Nanobody variants against bacterial ribosomal protein bS20

Target, small ribosomal subunit protein bS20: MAHSASAQKRVRQNEKRRMRNRAQRSALRKVVKTTVMTLSGQDAAGAEKQFRLAVKALDQEAARGLIHRNAAARSKSRLAKRLNALKKTAGGK

Starting nanobody: QLQLVESGGGLVQAGGSMRLSCAASRNIANFVLGWHRQAPGKQRELVAKINDTNPDYADSVKGRFTISRDNTKNTVYLQMNSLKVEDTAVYYCAAVDDETLDLYWGQGTQVTVSS

Folding the sequences together gives this model.
Amino acid sequence: MAHSASAQKRVRQNEKRRMRNRAQRSALRKVVKTTVMTLSGQDAAGAEKQFRLAVKALDQEAARGLIHRNAAARSKSRLAKRLNALKKTAGGK
Amino acid sequence: QLQLVESGGGLVQAGGSMRLSCAASRNIANFVLGWHRQAPGKQRELVAKINDTNPDYADSVKGRFTISRDNTKNTVYLQMNSLKVEDTAVYYCAAVDDETLDLYWGQGTQVTVSS
């Protein structure tokens, strides 16, 4: 049981870290979700820009340890696949 | 999984208004939601999207269309004003899942704008 002043400080610090991590994950998910929706459209220039923002965010959070590098790689691969499909239909005009 | 069902489509005269609804089978508060359309002989295009922050629109519909959501009813709406013949299309509701990032589509509802 954590009854000492040192143990109580440790509990508060862990709570703050958990809240920060939750907020950072939510922000990352928002960027990636928005990118998936944008990539389902036909605006190739806007989609490329949004894709680059998502890749940057995924790489940064993987480097910080918020997400595993393999999860970031999978997300980037899925997004790249969608962008390539969009470019084929939009750019091939 | 997620089921999306569009309603509210039909025939409307140019200059008229129409409101589409898309009912989701479960809570969509954390989803990014959107409306796409596919006109005959054309590719499907994103018309409007909304996250928890702000809506965004294709240039061709800005000022005429408004996307909104009612999370208590798990429903997303598309208010279409000043309709033009070129807005004639099948309109599809789309949603991007919070956790899996999967993209879900409805079956579509026909909107026909007559001159």
């Amino acid at each position: 049981m954590a009854h000492s002043a040192s143990a109580q400080k440790r509990v508060r610090q862990n709570e703050k870290r958990r809240m920060r991590n939750r907020a950072q994950r939510s922000a990352l998910r928002k960027v990636v979700k928005t990118t998936v929706m944008t990539l389902s459209g036909q605006d190739a220039a806007g989609a490329e820009k949004q894709f680059r923002l998502a890749v940057k965010a995924l790489d940064q959070e993987a480097a910080r340890g918020l997400i595993h590098r393999n999860a970031a790689a999978r997300s980037k691969s899925r997004l790249a696949k969608r962008l390539n499909a969009l470019k084929k239909t939009a750019g091939g005009k | 999984q997620l089921q999306l069902v569009e309603s509210g489509g039909g025939l409307v005269q140019a200059g008229g208004s129409m409101r589409l609804s898309c009912a989701a089978s479960r809570n969509i508060a954390n989803f990014v939601l959107g409306w796409h359309r596919q006109a005959p002989g054309k590719q499907r295009e994103l018309v409007a999207k909304i996250n928890d922050t702000n809506p965004d629109y294709a240039d061709s519909v800005k000022g005429r269309f408004t996307i909104s959501r009612d999370n208590t009813k798990n429903t997303v709406y598309l208010q279409m004003n000043s309709l033009k013949v070129e807005d004639t299309a099948v309109y599809y509701c789309a949603a991007v899942d919070d956790e899996t990032l999967d993209l879900y589509w409805g079956q579509g509802t026909q909107v026909t704008v007559s001159s």

The site covered a helical stretch of the target from R29 to S40, loop residues G41 and Q42, and the helical residues R78, R82 and T89. It offered both positive charges and nonpolar side chains. Numbering is sequential along each chain and follows no antibody scheme.

All structures and binding changes here were computational predictions, not experimental observations. Each trial was compared with the reference, the best design so far, initially the starting nanobody.

Trial 1. The mutation was G to L at position 34, in CDR1, where glycine only grazed target M37. Here leucine sharply lowered predicted binding. No reliable pose emerged, possibly because there was too little room for a side chain.

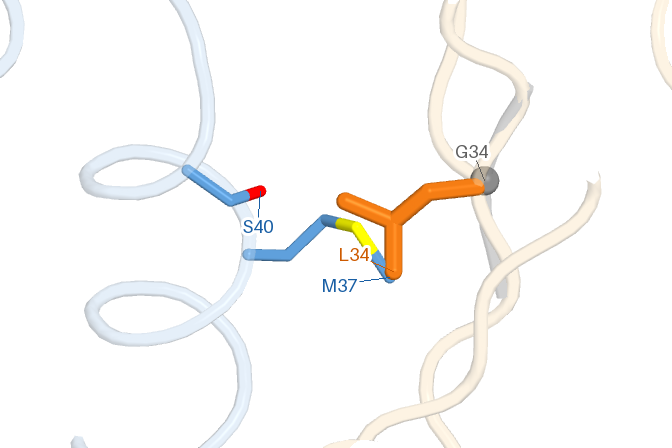
G to L at position 34, overlaid on the reference pose, with the old residue gray, the new one orange and target M37 and S40 blue. These views use one predicted model apiece and draw its polar contacts as dashes; the text follows the consensus of the predictions, so the two can differ.

Trial 2. V to I at position 32 enlarged a CDR1 residue that lay against target K33 and M37. Under this mutation, predicted binding was essentially unaffected, and the reference stayed. Isoleucine kept those contacts and reached target T34, while binder Q43 hydrogen-bonded to the backbone of target T89 and binder D98 met target R29. The extra carbon seemed tolerated, but the added contacts brought no clear benefit.

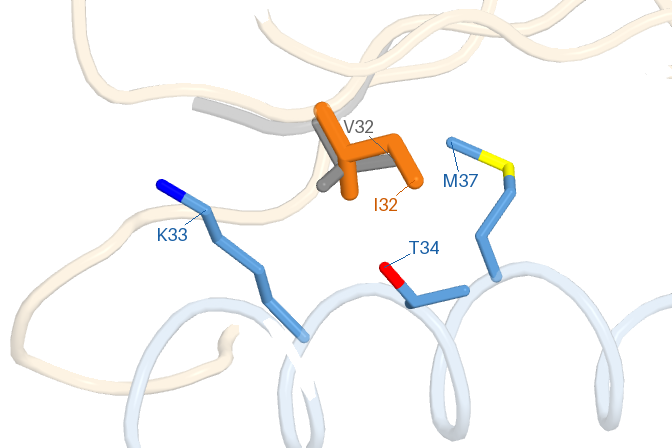
V to I at position 32, with target K33, T34 and M37.

Trial 3. V to W at position 96 came with D to E at position 97, both in CDR3. The valine had nestled among target K33, V36 and M37, while the aspartate only brushed K33. The pair was predicted to be strongly unfavorable. The complex could not be placed with confidence. Crowding by tryptophan was plausible, though neither mutation was tested alone.

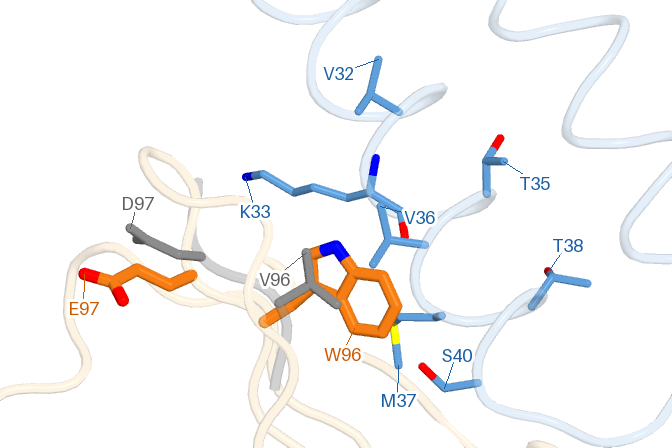
V to W at position 96 and D to E at position 97, with target residues including K33, V36 and M37.

Trial 4. G to W at position 34 put the largest side chain where glycine had skimmed target M37. Here the mutation greatly lowered modelled binding. It left no dependable pose, suggesting that the ring could not fit between the nanobody and the helix.

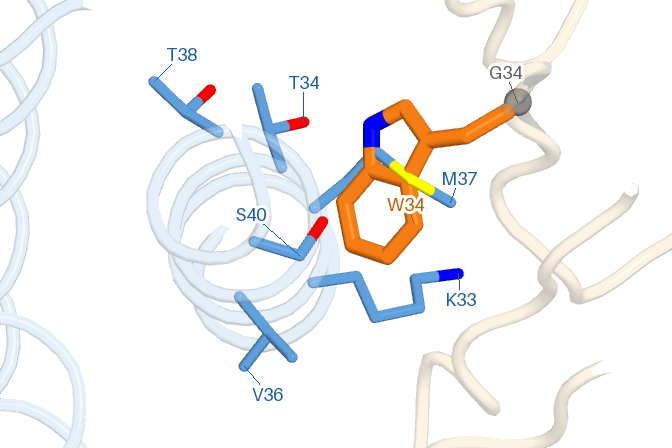
G to W at position 34, overlaid on the reference pose, with target residues including K33, M37 and S40.

Trial 5. D to E at position 98 lengthened the CDR3 residue that formed a salt bridge with target K33. Under this mutation, predicted binding was worse. Glutamate lay against and formed salt bridges with both target R29 and K33, and binder Q43 gained a hydrogen bond to the backbone of target T89. These added contacts did not explain the decline.

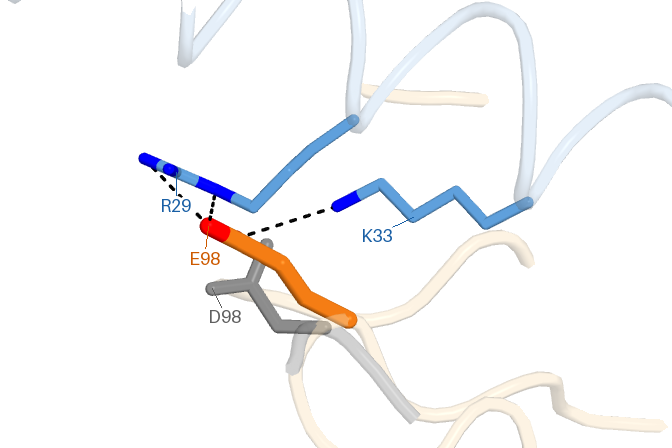
D to E at position 98, with target R29 and K33.

Trial 6. N to K at position 30, in CDR1, was paired with V to D at position 96. The backbone of binder N30 had hydrogen-bonded to target K33, and the valine had touched target K33, V36 and M37. The combination was computed to be highly unfavorable. No trustworthy pose resulted. Burying an acid against nonpolar residues, or adding lysine near a positive surface, could have been responsible.

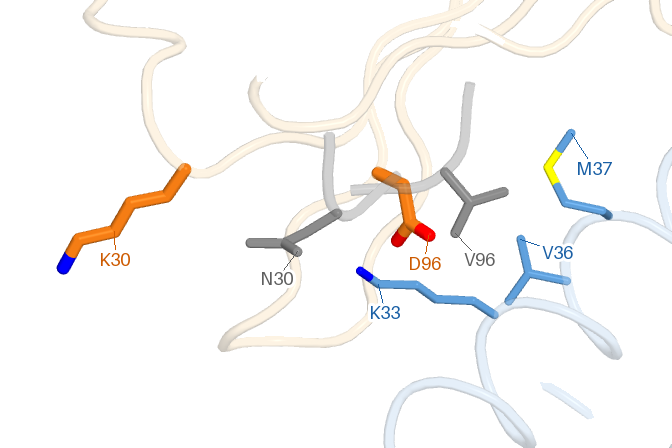
N to K at position 30 and V to D at position 96, with target K33, V36 and M37.

Trial 7. The mutations were V to Q at position 32 and L to Q at position 101. The valine had rested on target K33 and M37, and the CDR3 leucine on target V32 and K33. Here the pair lowered predicted binding steeply. The pose became uncertain. Polar amides may have disrupted nonpolar packing, but their separate effects were unknown.

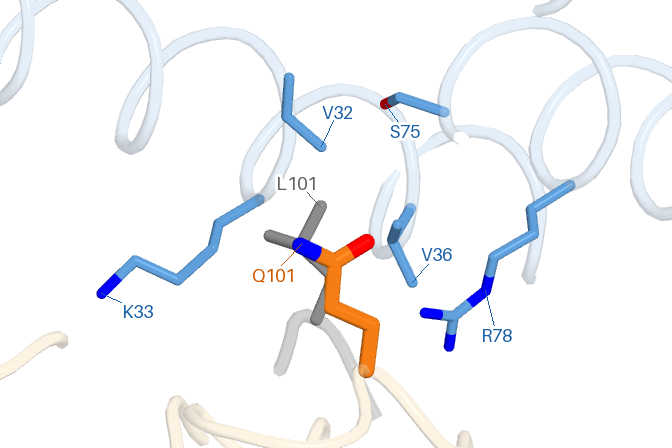
L to Q at position 101, with target residues including V32, K33 and R78.

Trial 8. N to L at position 51 replaced a CDR2 residue in marginal contact with target T34. Under this mutation, predicted binding was better, and the variant became the reference. Leucine settled against target K30. Lysine carries a long hydrocarbon stem below its charge, which probably suited a medium-sized nonpolar neighbor.

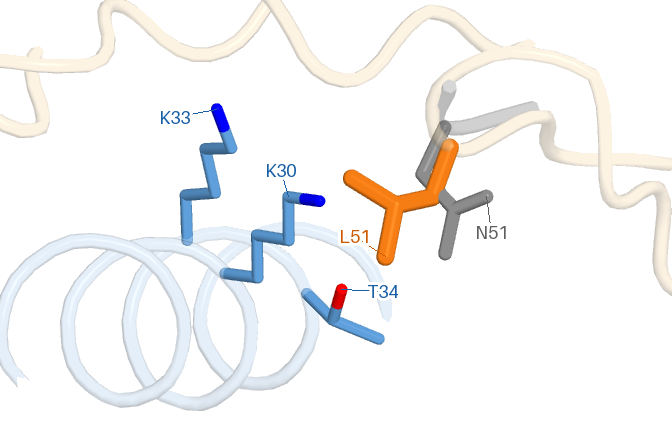
N to L at position 51, with target K30, K33 and T34.

Trial 9. N to A at position 30 accompanied V to D at position 32. The asparagine's backbone had bonded to target K33, and the valine had contacted target K33 and M37. The prediction for the pair was very unfavorable. No credible pose remained. A charge beside the methionine was a likely cost, although the alanine could also have contributed.

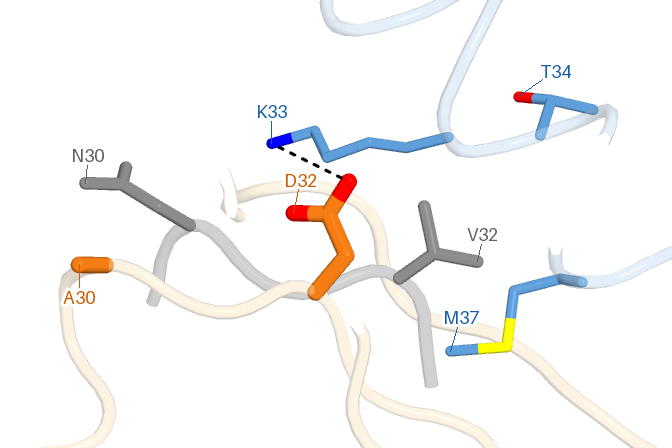
N to A at position 30 and V to D at position 32, with target K33, T34 and M37.

Trial 10. G to N at position 34 added a modest polar side chain where glycine lightly touched target M37. Here asparagine lowered computed binding severely. The nanobody had no reliable placement. Since polar and nonpolar replacements fared alike, space seemed to matter more than polarity.

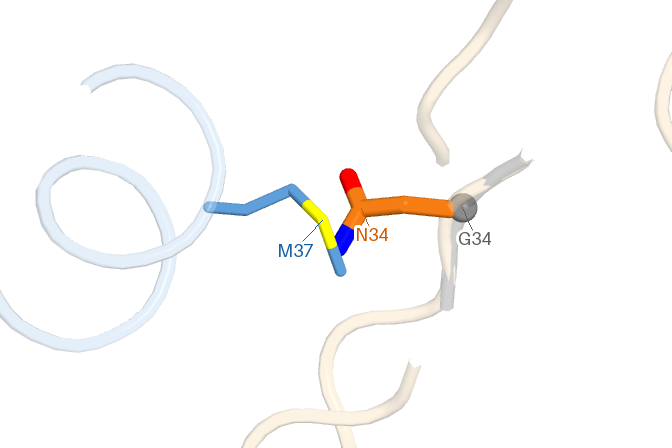
G to N at position 34, overlaid on the reference pose, with target M37.

Trial 11. V to L at position 96 added one carbon to the residue seated among target K33, V36 and M37. Under this mutation, predicted binding was far worse. No convincing pose was found. Leucine preserved the nonpolar character, so the position probably depended on valine's compact, branched shape.

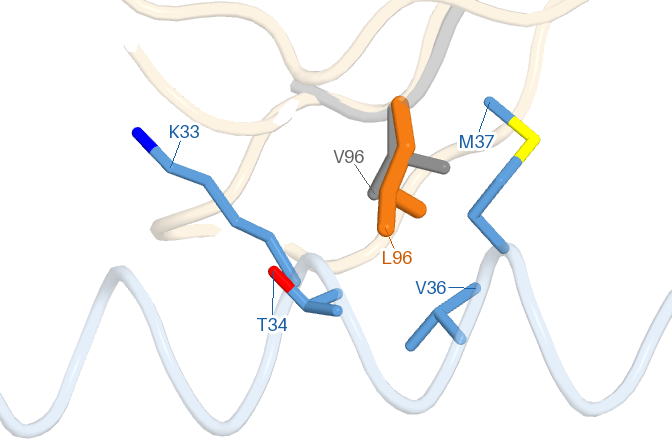
V to L at position 96, overlaid on the reference pose, with target K33, T34, V36 and M37.

Trial 12. G to T at position 34 placed a small branched residue at glycine's faint contact with target M37. Threonine was predicted to be strongly unfavorable. The pose was again unresolved. Glycine may have let the helix approach closely, or allowed a backbone shape that the replacements resisted.

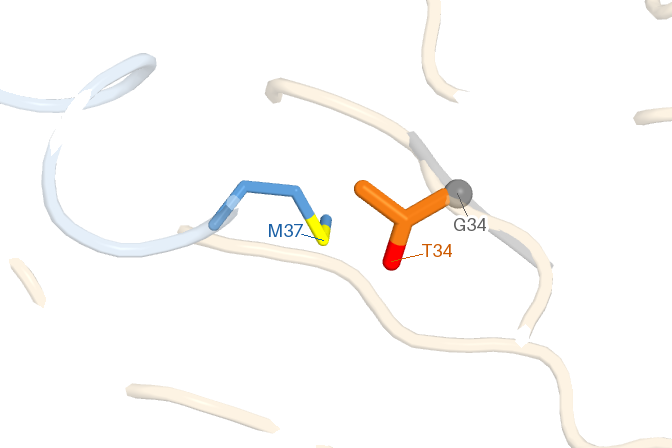
G to T at position 34, overlaid on the reference pose, with target M37.

Trial 13. I to V at position 28 and V to A at position 32 both shortened CDR1 side chains. The isoleucine had no consistent target contact, whereas binder V32 touched target K33 and M37. Here the pair lowered predicted binding. Alanine kept K33 but lost M37, and binder L101 also lost contact with target K33. Reduced packing was the likely cause, though an effect from position 28 could not be excluded.

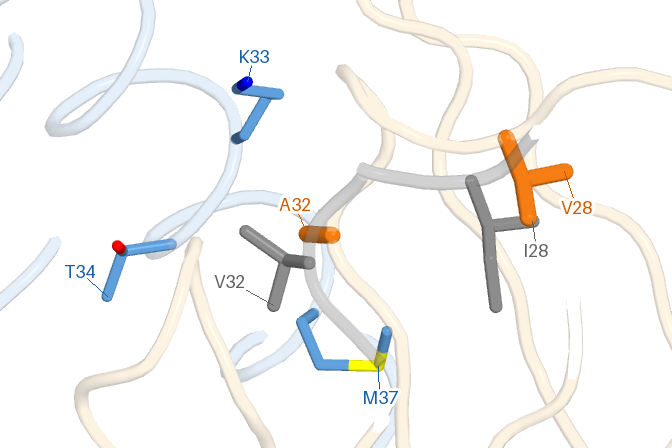
I to V at position 28 and V to A at position 32, with target K33, T34 and M37.

Trial 14. L to W at position 51 enlarged the residue lying against target K30. Under this mutation, modelled binding was much worse. Tryptophan touched target K30 and K33, but binder D52 lost its salt bridge to K30, and binder L101 lost contact with K33. The ring apparently found room at its neighbors' expense.

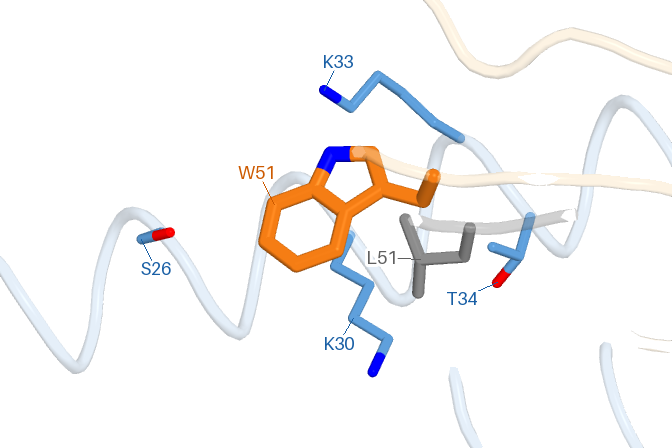
L to W at position 51, with target S26, K30, K33 and T34.

Trial 15. A to R at position 94 changed a small CDR3 residue that sat against target M37. Arginine was computed to be highly unfavorable. No well-defined pose emerged. A long, charged side chain probably could not be accommodated at this nonpolar contact.

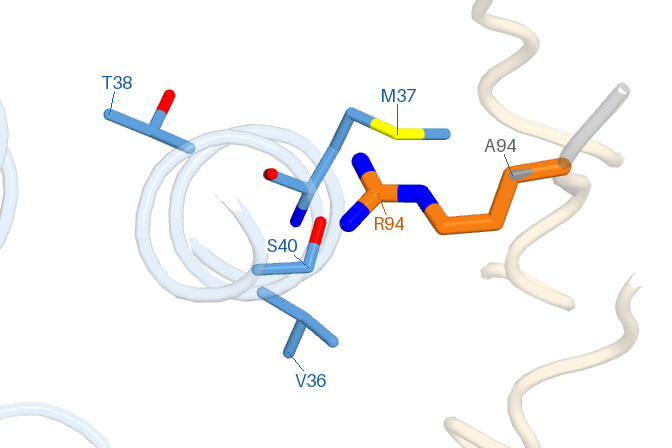
A to R at position 94, overlaid on the reference pose, with target V36, M37, T38 and S40.

Trial 16. F to D at position 31, in CDR1, came with D to N at position 102, in CDR3. The phenylalanine had no lasting target contact, and the aspartate only grazed target R78. Here the pair raised predicted binding, and both mutations entered the reference. Neither new residue touched the target consistently, so the contacts did not explain the gain, and neither could be credited alone.

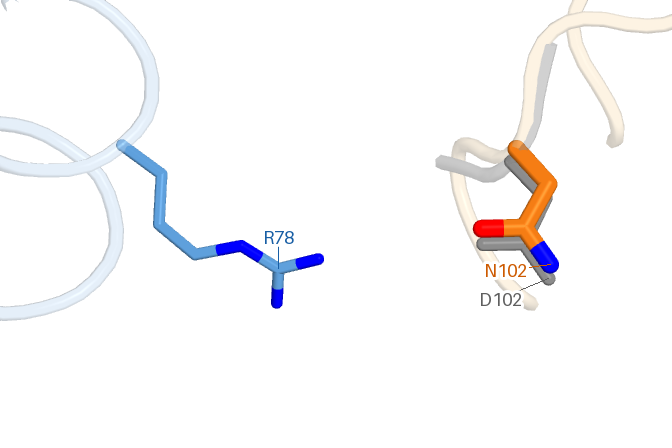
D to N at position 102, with target R78.

Trial 17. L to A at position 101 trimmed the side chain that lay on target V32 and K33. Under this mutation, predicted binding was better, and it was carried forward. Alanine only brushed target V32, V36 and R78. However, the backbone of binder T100 regained a hydrogen bond to R78 present in the starting design, binder N102 also bonded to R78, and binder L103 met target R82. The smaller residue may have let CDR3 settle closer to these arginines.

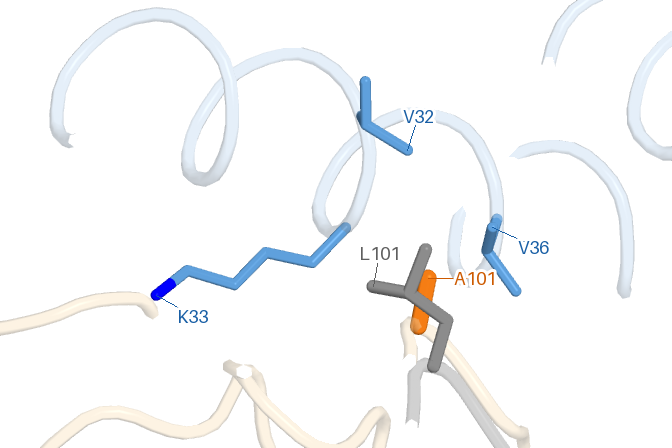
L to A at position 101, with target V32, K33 and V36.

Trial 18. A to V at position 95 was combined with D to N at position 98, both in CDR3. The alanine scarcely reached target M37, while the aspartate now formed salt bridges with target R29 and K33. The pair was predicted to be unfavorable, and the reference stayed. Valine still only skimmed M37. Asparagine lay against K33 and hydrogen-bonded to it, but the salt bridges were gone. Losing the charge was the likelier cause, though it was not isolated.

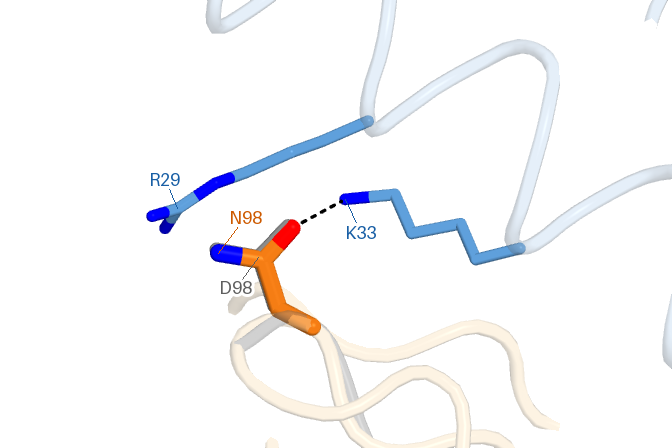
D to N at position 98, with target R29 and K33.

The best design carried N to L at position 51, F to D at position 31, D to N at position 102 and L to A at position 101. It was predicted to bind far better than the start, with a confidently modelled interface.

Final nanobody: QLQLVESGGGLVQAGGSMRLSCAASRNIANDVLGWHRQAPGKQRELVAKILDTNPDYADSVKGRFTISRDNTKNTVYLQMNSLKVEDTAVYYCAAVDDETANLYWGQGTQVTVSS

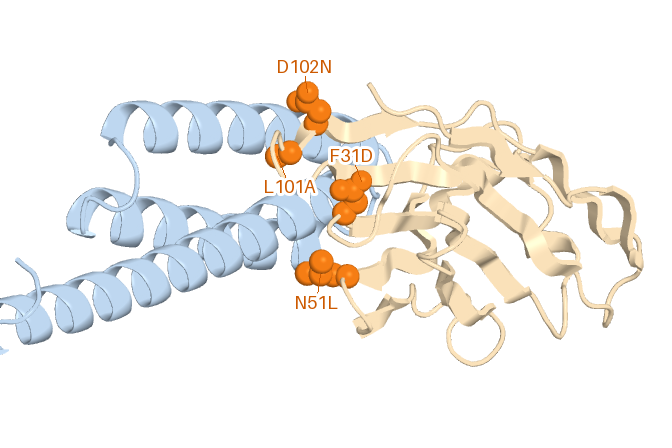
The whole final complex, with the target pale blue, the binder pale orange and side chains that differ from the start as orange spheres.

The predictions favored a close, nonpolar fit around target K33, V36 and M37: valine or isoleucine at binder position 32, glycine at 34, alanine at 94 and valine at 96. Around this core, they favored binder D98 paired with target R29 and K33, and binder D52 and a medium-sized nonpolar residue at 51 against target K30. A small residue at 101 was preferred, with binder T100, N102 and L103 engaging target R78 and R82. Framework residues H36 and W105 met target S40, and binder L46 and K49 met target M37, though none of these was varied.

The predictions argued against replacing binder G34, enlarging positions 94 or 96, or putting tryptophan at 51. They also disfavored lengthening D98 and, on the weaker evidence of paired mutations, removing its charge or making positions 32 and 96 polar.